Client: The target is the flagellar biosynthesis regulator FlaF from Devosia, possibly just one domain of it: MLLVKAAMGIQRVRDQWPVSFGELRVALTFNRKLWTVFMGSSVRDDNTLPAAVRQNVANLGIFILNETREILLEPTAPAKLDVLININRQLAAGLRGS

The starting nanobody, numbered sequentially, is: QVQLVESGGGLVQAGGSLRLSCTASGYLSIFKNLAWYRQAPGKERELVAAISIGRSTNYADSVKGRFTISRDNTKNTVSLQMDSLKPEDTAVYYCNAERFLLRPGEETEFWGQGTQVTVSS

This is the structural model for those sequences.
Amino acid sequence: MLLVKAAMGIQRVRDQWPVSFGELRVALTFNRKLWTVFMGSSVRDDNTLPAAVRQNVANLGIFILNETREILLEPTAPAKLDVLININRQLAAGLRGS
Amino acid sequence: QVQLVESGGGLVQAGGSLRLSCTASGYLSIFKNLAWYRQAPGKERELVAAISIGRSTNYADSVKGRFTISRDNTKNTVSLQMDSLKPEDTAVYYCNAERFLLRPGEETEFWGQGTQVTVSS
């Protein structure tokens, strides 16, 4: 649910481009905070996902955080938002199937 | 459905350069690893270069300093810049993509059909 909500927020920014920096920052910050939680959760012993999936989530989280920083530093390439949207949607679909 | 299409191969003289490109269709780029492999006649397929989503790279010893792998996640593209080519670089070059395993049982590895690189002396 929250992964899809974050993706929808970024999708609205993508669809309405160009947007204010504030609108971009709000959508990306929501997603960044969500992924910070997922990265923390992925290393806990009580996580029921397979170890390989947990490592993949952690590695994806690192990419999300770094890419978000780069987008906010130079917000000129809205296509980069598609990558973040897609990652969220694919992870959400994967979690529902596991 | 992921399909990988290579381009940029061809005939080049020793010392020359080529740039290979591979584009993934039908899917935006969230590949864990992208790579180029090559297979010369009578030899086993070998890794040439790999690049992670975080852009960490790995190269075969035989191409270090001459080849450069790069990726563009917004275009679903991985490229291999090949400089200082040698006749022993002659091979079919294959694009390889590995996506994250997010659901057990999903296919995670994909291959292109290959592009011929021929380096004449």

Consultant: None of these binders has been made or tested, so every structure and binding effect is a prediction.

Client: Judge the candidate with phenylalanine in place of the binder's Tyr27 and valine in place of Ile30: does binding drop?

Consultant: No, predicted binding holds steady, so the start remains the running best. In CDR1, position 27 gives up packing against target Gln90 and only grazes Asn86. The shorter Val30 still meets target Ile87 and Gln90 and adds a backbone hydrogen bond to Gln90, which may compensate.

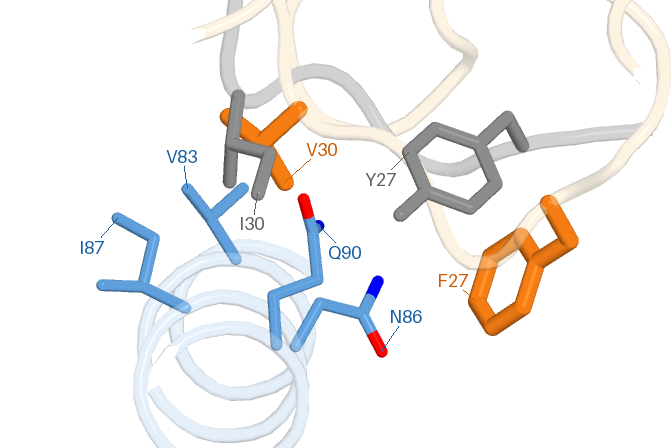
Phe27 and Val30 near target Asn86, Ile87 and Gln90, with old side chains gray, new ones orange and target residues blue. Here and below, any dashes link polar atoms that lie close in one sampled model; the text goes by what most predictions agree on, which may be fewer bonds.

Client: Could leucine in place of Ile30 and phenylalanine in place of Leu102 give a tighter hold?

Consultant: No, the modelled hold stays similar, and neither is kept. Leu30 trades target Gln90 for Val83. In CDR3, Phe102 retains target Gln90 and Leu91 and reaches Leu60, so there seems to be room for a ring.

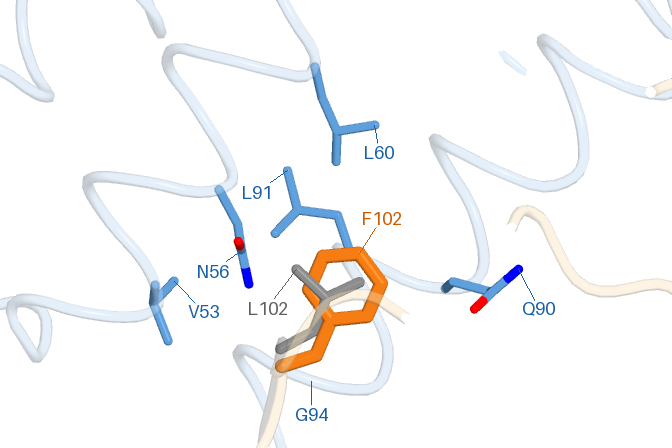
Phe102 with target Leu60, Gln90 and Leu91.

Client: What is your best estimate for methionine in place of Phe100 and leucine in place of Arg103?

Consultant: They weaken binding, by this estimate, and are dropped. Phe100 normally rests against target Asn56 and Leu60, and Arg103 against Ala93 and Gly94. Losing the ring or the charge could matter, but this candidate has no reliable placement to show which.

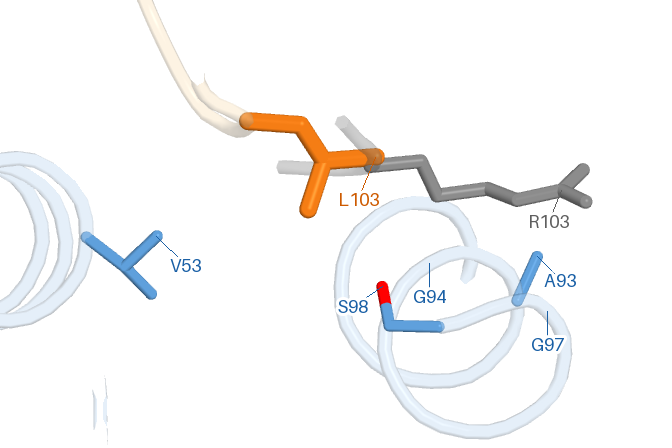
Leucine in place of Arg103, near target Ala93 and Gly94.

Client: Is complex formation favoured or disfavoured by asparagine in place of Gly54?

Consultant: Favoured in the prediction, making this the running best. Glycine at this CDR2 position has no lasting contact, whereas asparagine lies against target Phe63, plausibly filling unused space. Binder Ile30 also gains target Asn86, and Arg103 gains a hydrogen bond to target Ala93's backbone.

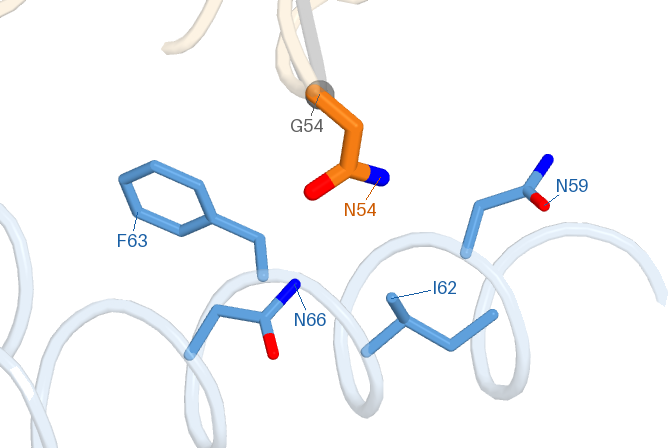
Asn54 with target Asn59, Ile62 and Phe63.

Client: Judge asparagine in place of Ser29: does binding drop?

Consultant: No, computed binding holds steady, and serine stays. Both polar side chains only brush target Asn86 and Gln90, suggesting a peripheral position. Binder Arg103 loses its hydrogen bond without evident cost.

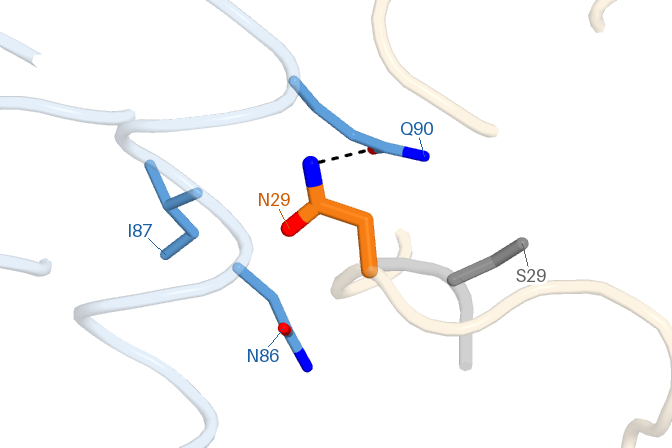
Asn29 near target Asn86 and Gln90.

Client: Could tyrosine in place of Leu28 and isoleucine in place of Leu102 tighten the hold?

Consultant: No, the expected hold is similar, so both are set aside. Position 28 stops packing against target Asn86 but keeps its backbone bond to Gln90, hinting that leucine's side chain is dispensable. Ile102 stays on target Leu91 and exchanges Gln90 for Gly94.

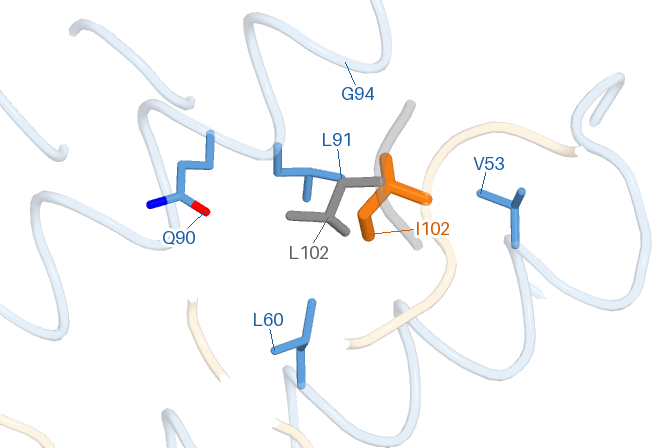
Ile102 with target Gln90, Leu91 and Gly94.

Client: Do proline in place of Lys32 and leucine in place of Ile53 strengthen, weaken or preserve binding?

Consultant: They weaken it, by this estimate, and neither is kept. Lys32 only skims target Asn56 and Asn59, while binder Ile53 sits against target Phe63. Proline might distort CDR1, or leucine might fit that ring poorly; with no dependable pose, the cause stays open.

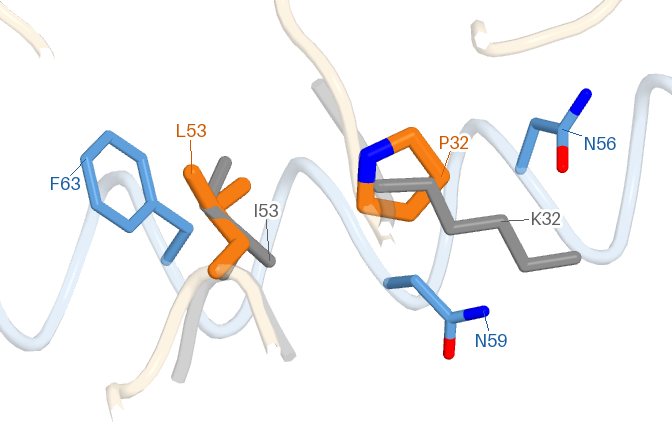
Pro32 and Leu53 near target Asn56, Asn59 and Phe63.

Client: Is the complex favoured by arginine in place of Leu28 and aspartate in place of Ser29?

Consultant: Predicted formation is unaffected, and the running best stands. Arg28 bonds through its backbone to target Asn86, replacing leucine's packing there and its bond to Gln90. Asp29 settles against target Gln90. Neither new charge finds a salt bridge.

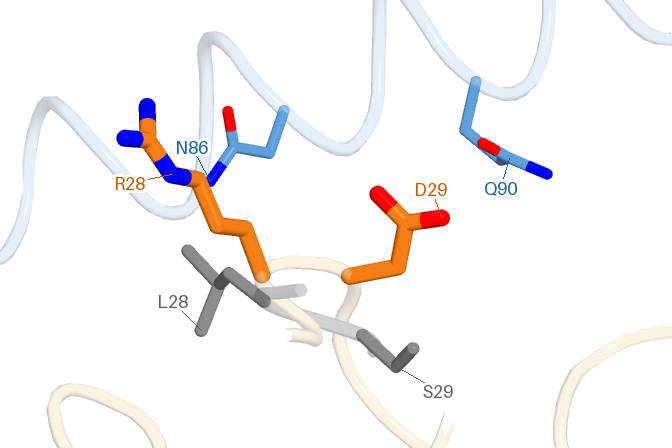
Arg28 and Asp29 with target Asn86 and Gln90.

Client: Judge lysine in place of Leu101: does binding drop?

Consultant: No, it holds steady in the prediction, and leucine stays. This CDR3 residue hydrogen-bonds to target Asn56 through its backbone, which lysine does equally well. That probably explains why a charge can replace a hydrophobic side chain.

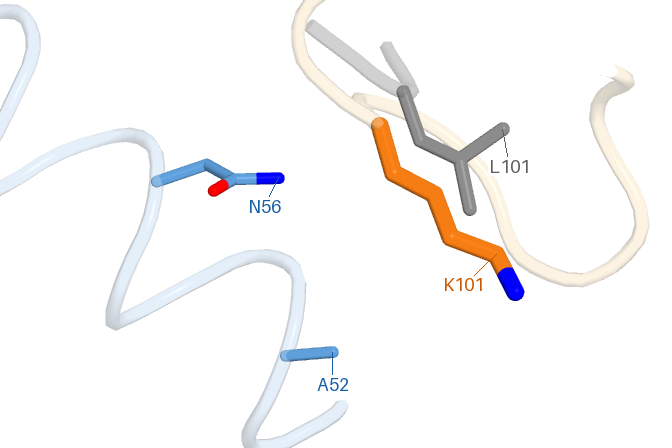
Lys101 with target Ala52 and Asn56.

Client: Could aspartate in place of Arg55 and tyrosine in place of Leu101 give a tighter hold?

Consultant: No, the modelled hold stays similar, and neither goes forward. Position 55 has no stable contact with either charge, and Tyr101 keeps the backbone bond to target Asn56. The contacts gained with binder Asn54 disappear, so contacts alone don't explain the even result.

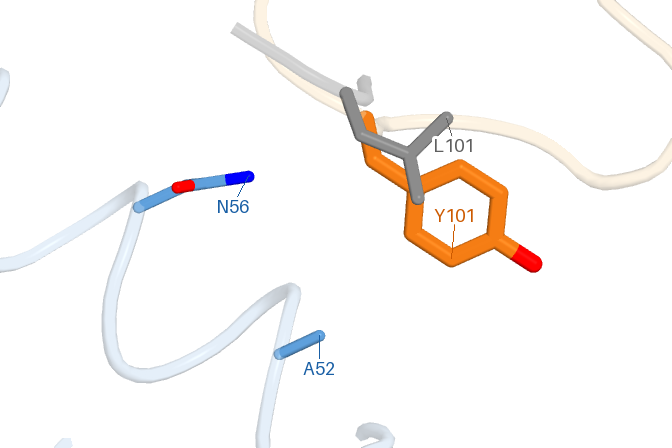
Tyr101 with target Ala52 and Asn56.

Client: What is your estimate for phenylalanine in place of Leu102 and tyrosine in place of Arg103?

Consultant: They preserve binding, by this estimate, leaving the running best unchanged. Phe102 again adds target Leu60. Tyr103 loses the bond to target Ala93 but lies against Gly94 and Ser98, so arginine appears replaceable, at least in this pairing.

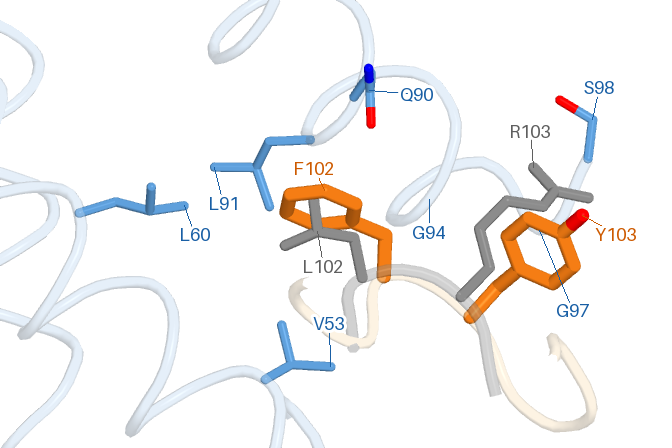
Phe102 and Tyr103 with target Leu60, Leu91, Gly94 and Ser98.

Client: Is the complex favoured or disfavoured by proline in place of Asn54 and tyrosine in place of Phe100?

Consultant: Strongly disfavoured in the prediction, so the pair is discarded. No trustworthy pose emerges. Proline could bend CDR2 away from target Phe63, or tyrosine's hydroxyl could crowd target Asn56 and Leu60; this candidate alone can't distinguish them.

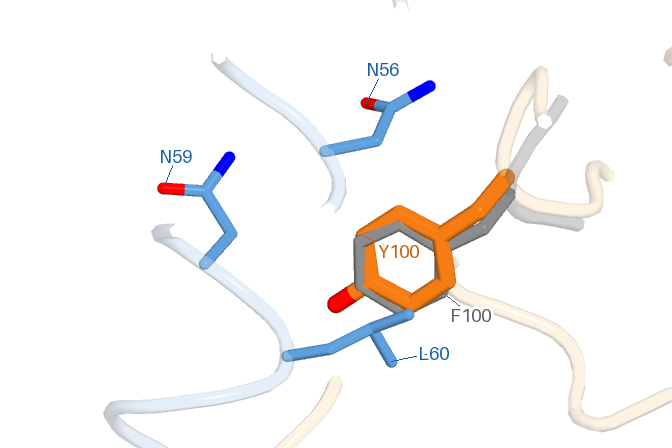
Tyr100 near target Asn56, Asn59 and Leu60.

Client: Judge glycine in place of Leu28, again with tyrosine in place of Phe100: does binding drop?

Consultant: No, predicted binding climbs, and this becomes the running best. Tyr100 keeps the ring against target Asn56 and Leu60, and adds packing and a hydrogen bond with Asn59, whose amide suits a hydroxyl. Gly28 sheds leucine's packing and moves its backbone bond from target Gln90 to Asn86. Either swap may contribute, and proline now looks the likelier problem in the previous candidate.

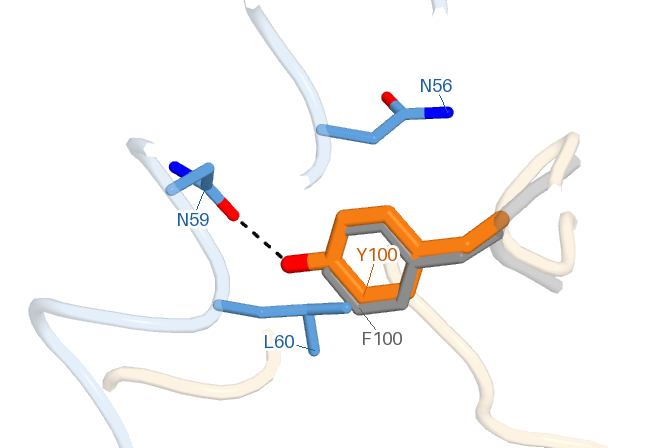
Tyrosine in place of Phe100, with target Asn56, Asn59 and Leu60.

Client: Could isoleucine in place of Gly28 tighten the hold?

Consultant: No, the computed hold is looser, so glycine stays. Isoleucine packs against target Asn86 and shifts the backbone bond to Gln90, much like the original leucine. The extra packing doesn't pay, perhaps because glycine lets the loop take a shape that a branched residue resists.

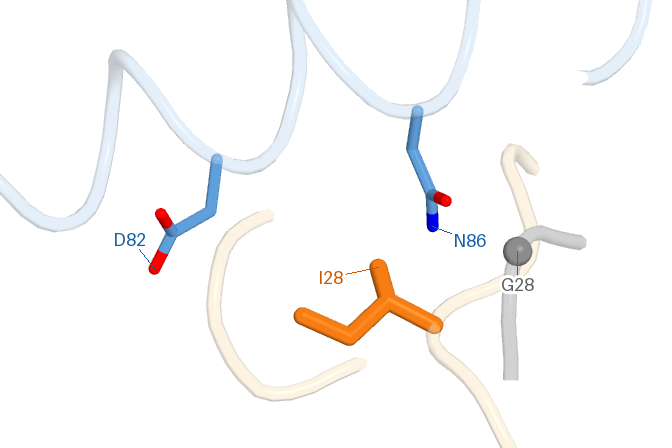
Ile28 near target Asp82 and Asn86, with the old binder laid onto the new pose.

Client: Do threonine in place of Lys32 and phenylalanine in place of Tyr100 strengthen, weaken or preserve binding?

Consultant: They weaken it, by this estimate, and both are dropped. Phe100 loses all contact with target Asn59, Thr32 misses Asn56, and binder Leu101 loses its backbone bond to that residue. This fits a useful role for the hydroxyl, though threonine may share the blame.

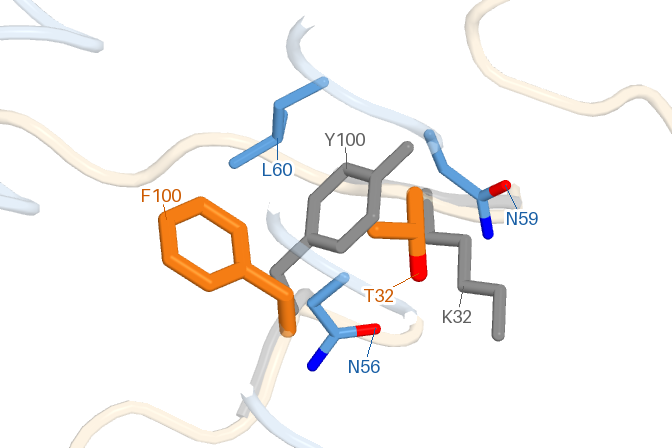
Thr32 and Phe100 near target Asn56, Asn59 and Leu60.

Client: Is the complex favoured by proline in place of Gly28 and leucine in place of Ile30?

Consultant: It is heavily disfavoured in the prediction, and neither is retained. Pro28 loses the backbone bond to target Asn86 and only grazes the surface. Leu30 keeps target Ile87 but leaves Gln90 for Phe63 and Val83. Since Leu30 is tolerated in an earlier pairing, I suspect proline, which is rigid and has no backbone NH to donate.

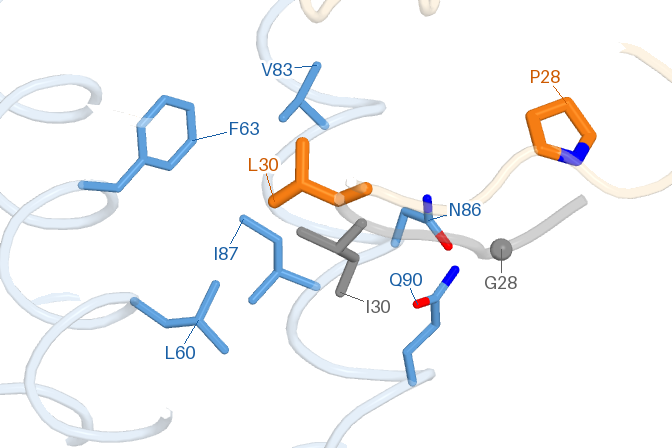
Pro28 and Leu30 with target Phe63, Val83, Asn86, Ile87 and Gln90.

Client: Judge leucine in place of Tyr100 and tryptophan in place of Leu101: does binding drop?

Consultant: Yes, predicted binding drops, so the running best stands. Leu100 reaches target Asn56 and Leu60 but loses Asn59. Trp101 keeps its backbone bond and adds target Val53, and binder Asn54 gains contacts too. These gains apparently can't replace tyrosine, although tryptophan's own effect isn't isolated.

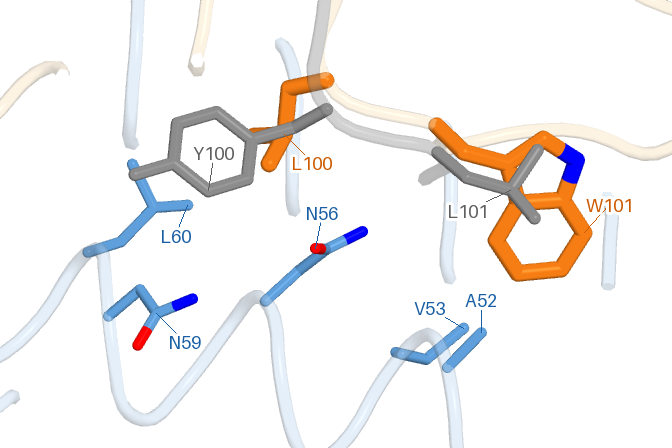
Leu100 and Trp101 with target Val53, Asn56, Asn59 and Leu60.

Client: Could glutamine in place of Leu101 and tryptophan in place of Leu102 give a tighter hold?

Consultant: Yes, the predicted hold is tighter, and both are kept. Gln101 preserves the backbone bond to target Asn56. Trp102 gives up target Gln90 but spans Val53, Asn56, Leu60 and Leu91, a largely hydrophobic patch suited to its broad ring. That seems the likelier source of the gain, though the swaps come together. Binder Gly28 also gains a backbone bond to target Gln90, and Asn54 bonds to target Asn59's backbone.

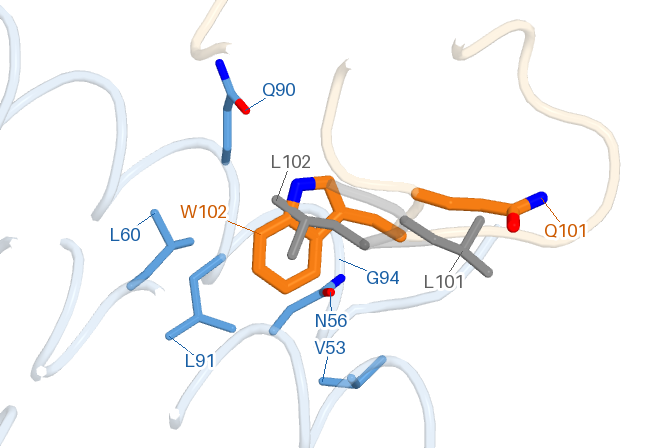
Gln101 and Trp102 with target Val53, Asn56, Leu60 and Leu91.

Client: Which design is best overall?

Consultant: That candidate, carrying Gly28, Asn54, Tyr100, Gln101 and Trp102. It is predicted to bind far better than the start, with moderate confidence in its interface. Its sequence is: QVQLVESGGGLVQAGGSLRLSCTASGYGSIFKNLAWYRQAPGKERELVAAISINRSTNYADSVKGRFTISRDNTKNTVSLQMDSLKPEDTAVYYCNAERYQWRPGEETEFWGQGTQVTVSS

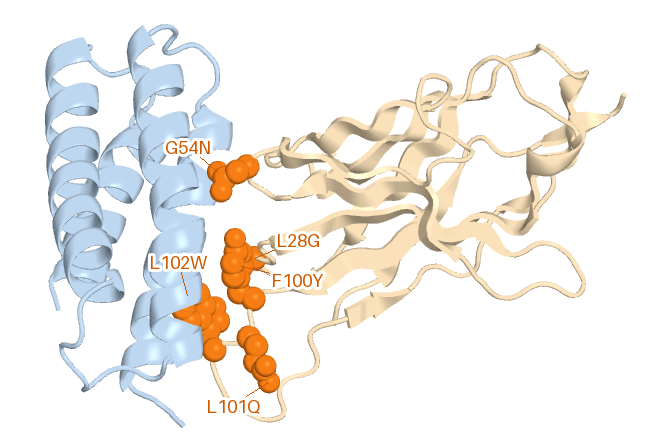
The whole final complex, with the target pale blue, the binder pale orange and side chains that differ from the start as orange spheres.

Client: What does this target want from a binder?

Consultant: The predictions favour aromatic CDR3 residues against its helices: tyrosine at 100, packing on target Leu60 and bonding to Asn59, and tryptophan at 102, covering target Val53, Leu60 and Leu91. Position 101 mainly offers its backbone to target Asn56 and accepts varied side chains, while Arg103 meets target Ala93 and Gly97.

They also favour asparagine at 54, beside Ile53 on target Phe63, glycine at 28 with its backbone near target Asn86 and Gln90, and an aliphatic residue at 30 against target Ile87. Framework Thr74, never varied, rests on target Ala79 and Lys80.

The swaps to avoid are isoleucine in place of Gly28 and, on evidence from paired swaps only, losing the ring or hydroxyl at 100 or putting proline at 28, 32 or 54.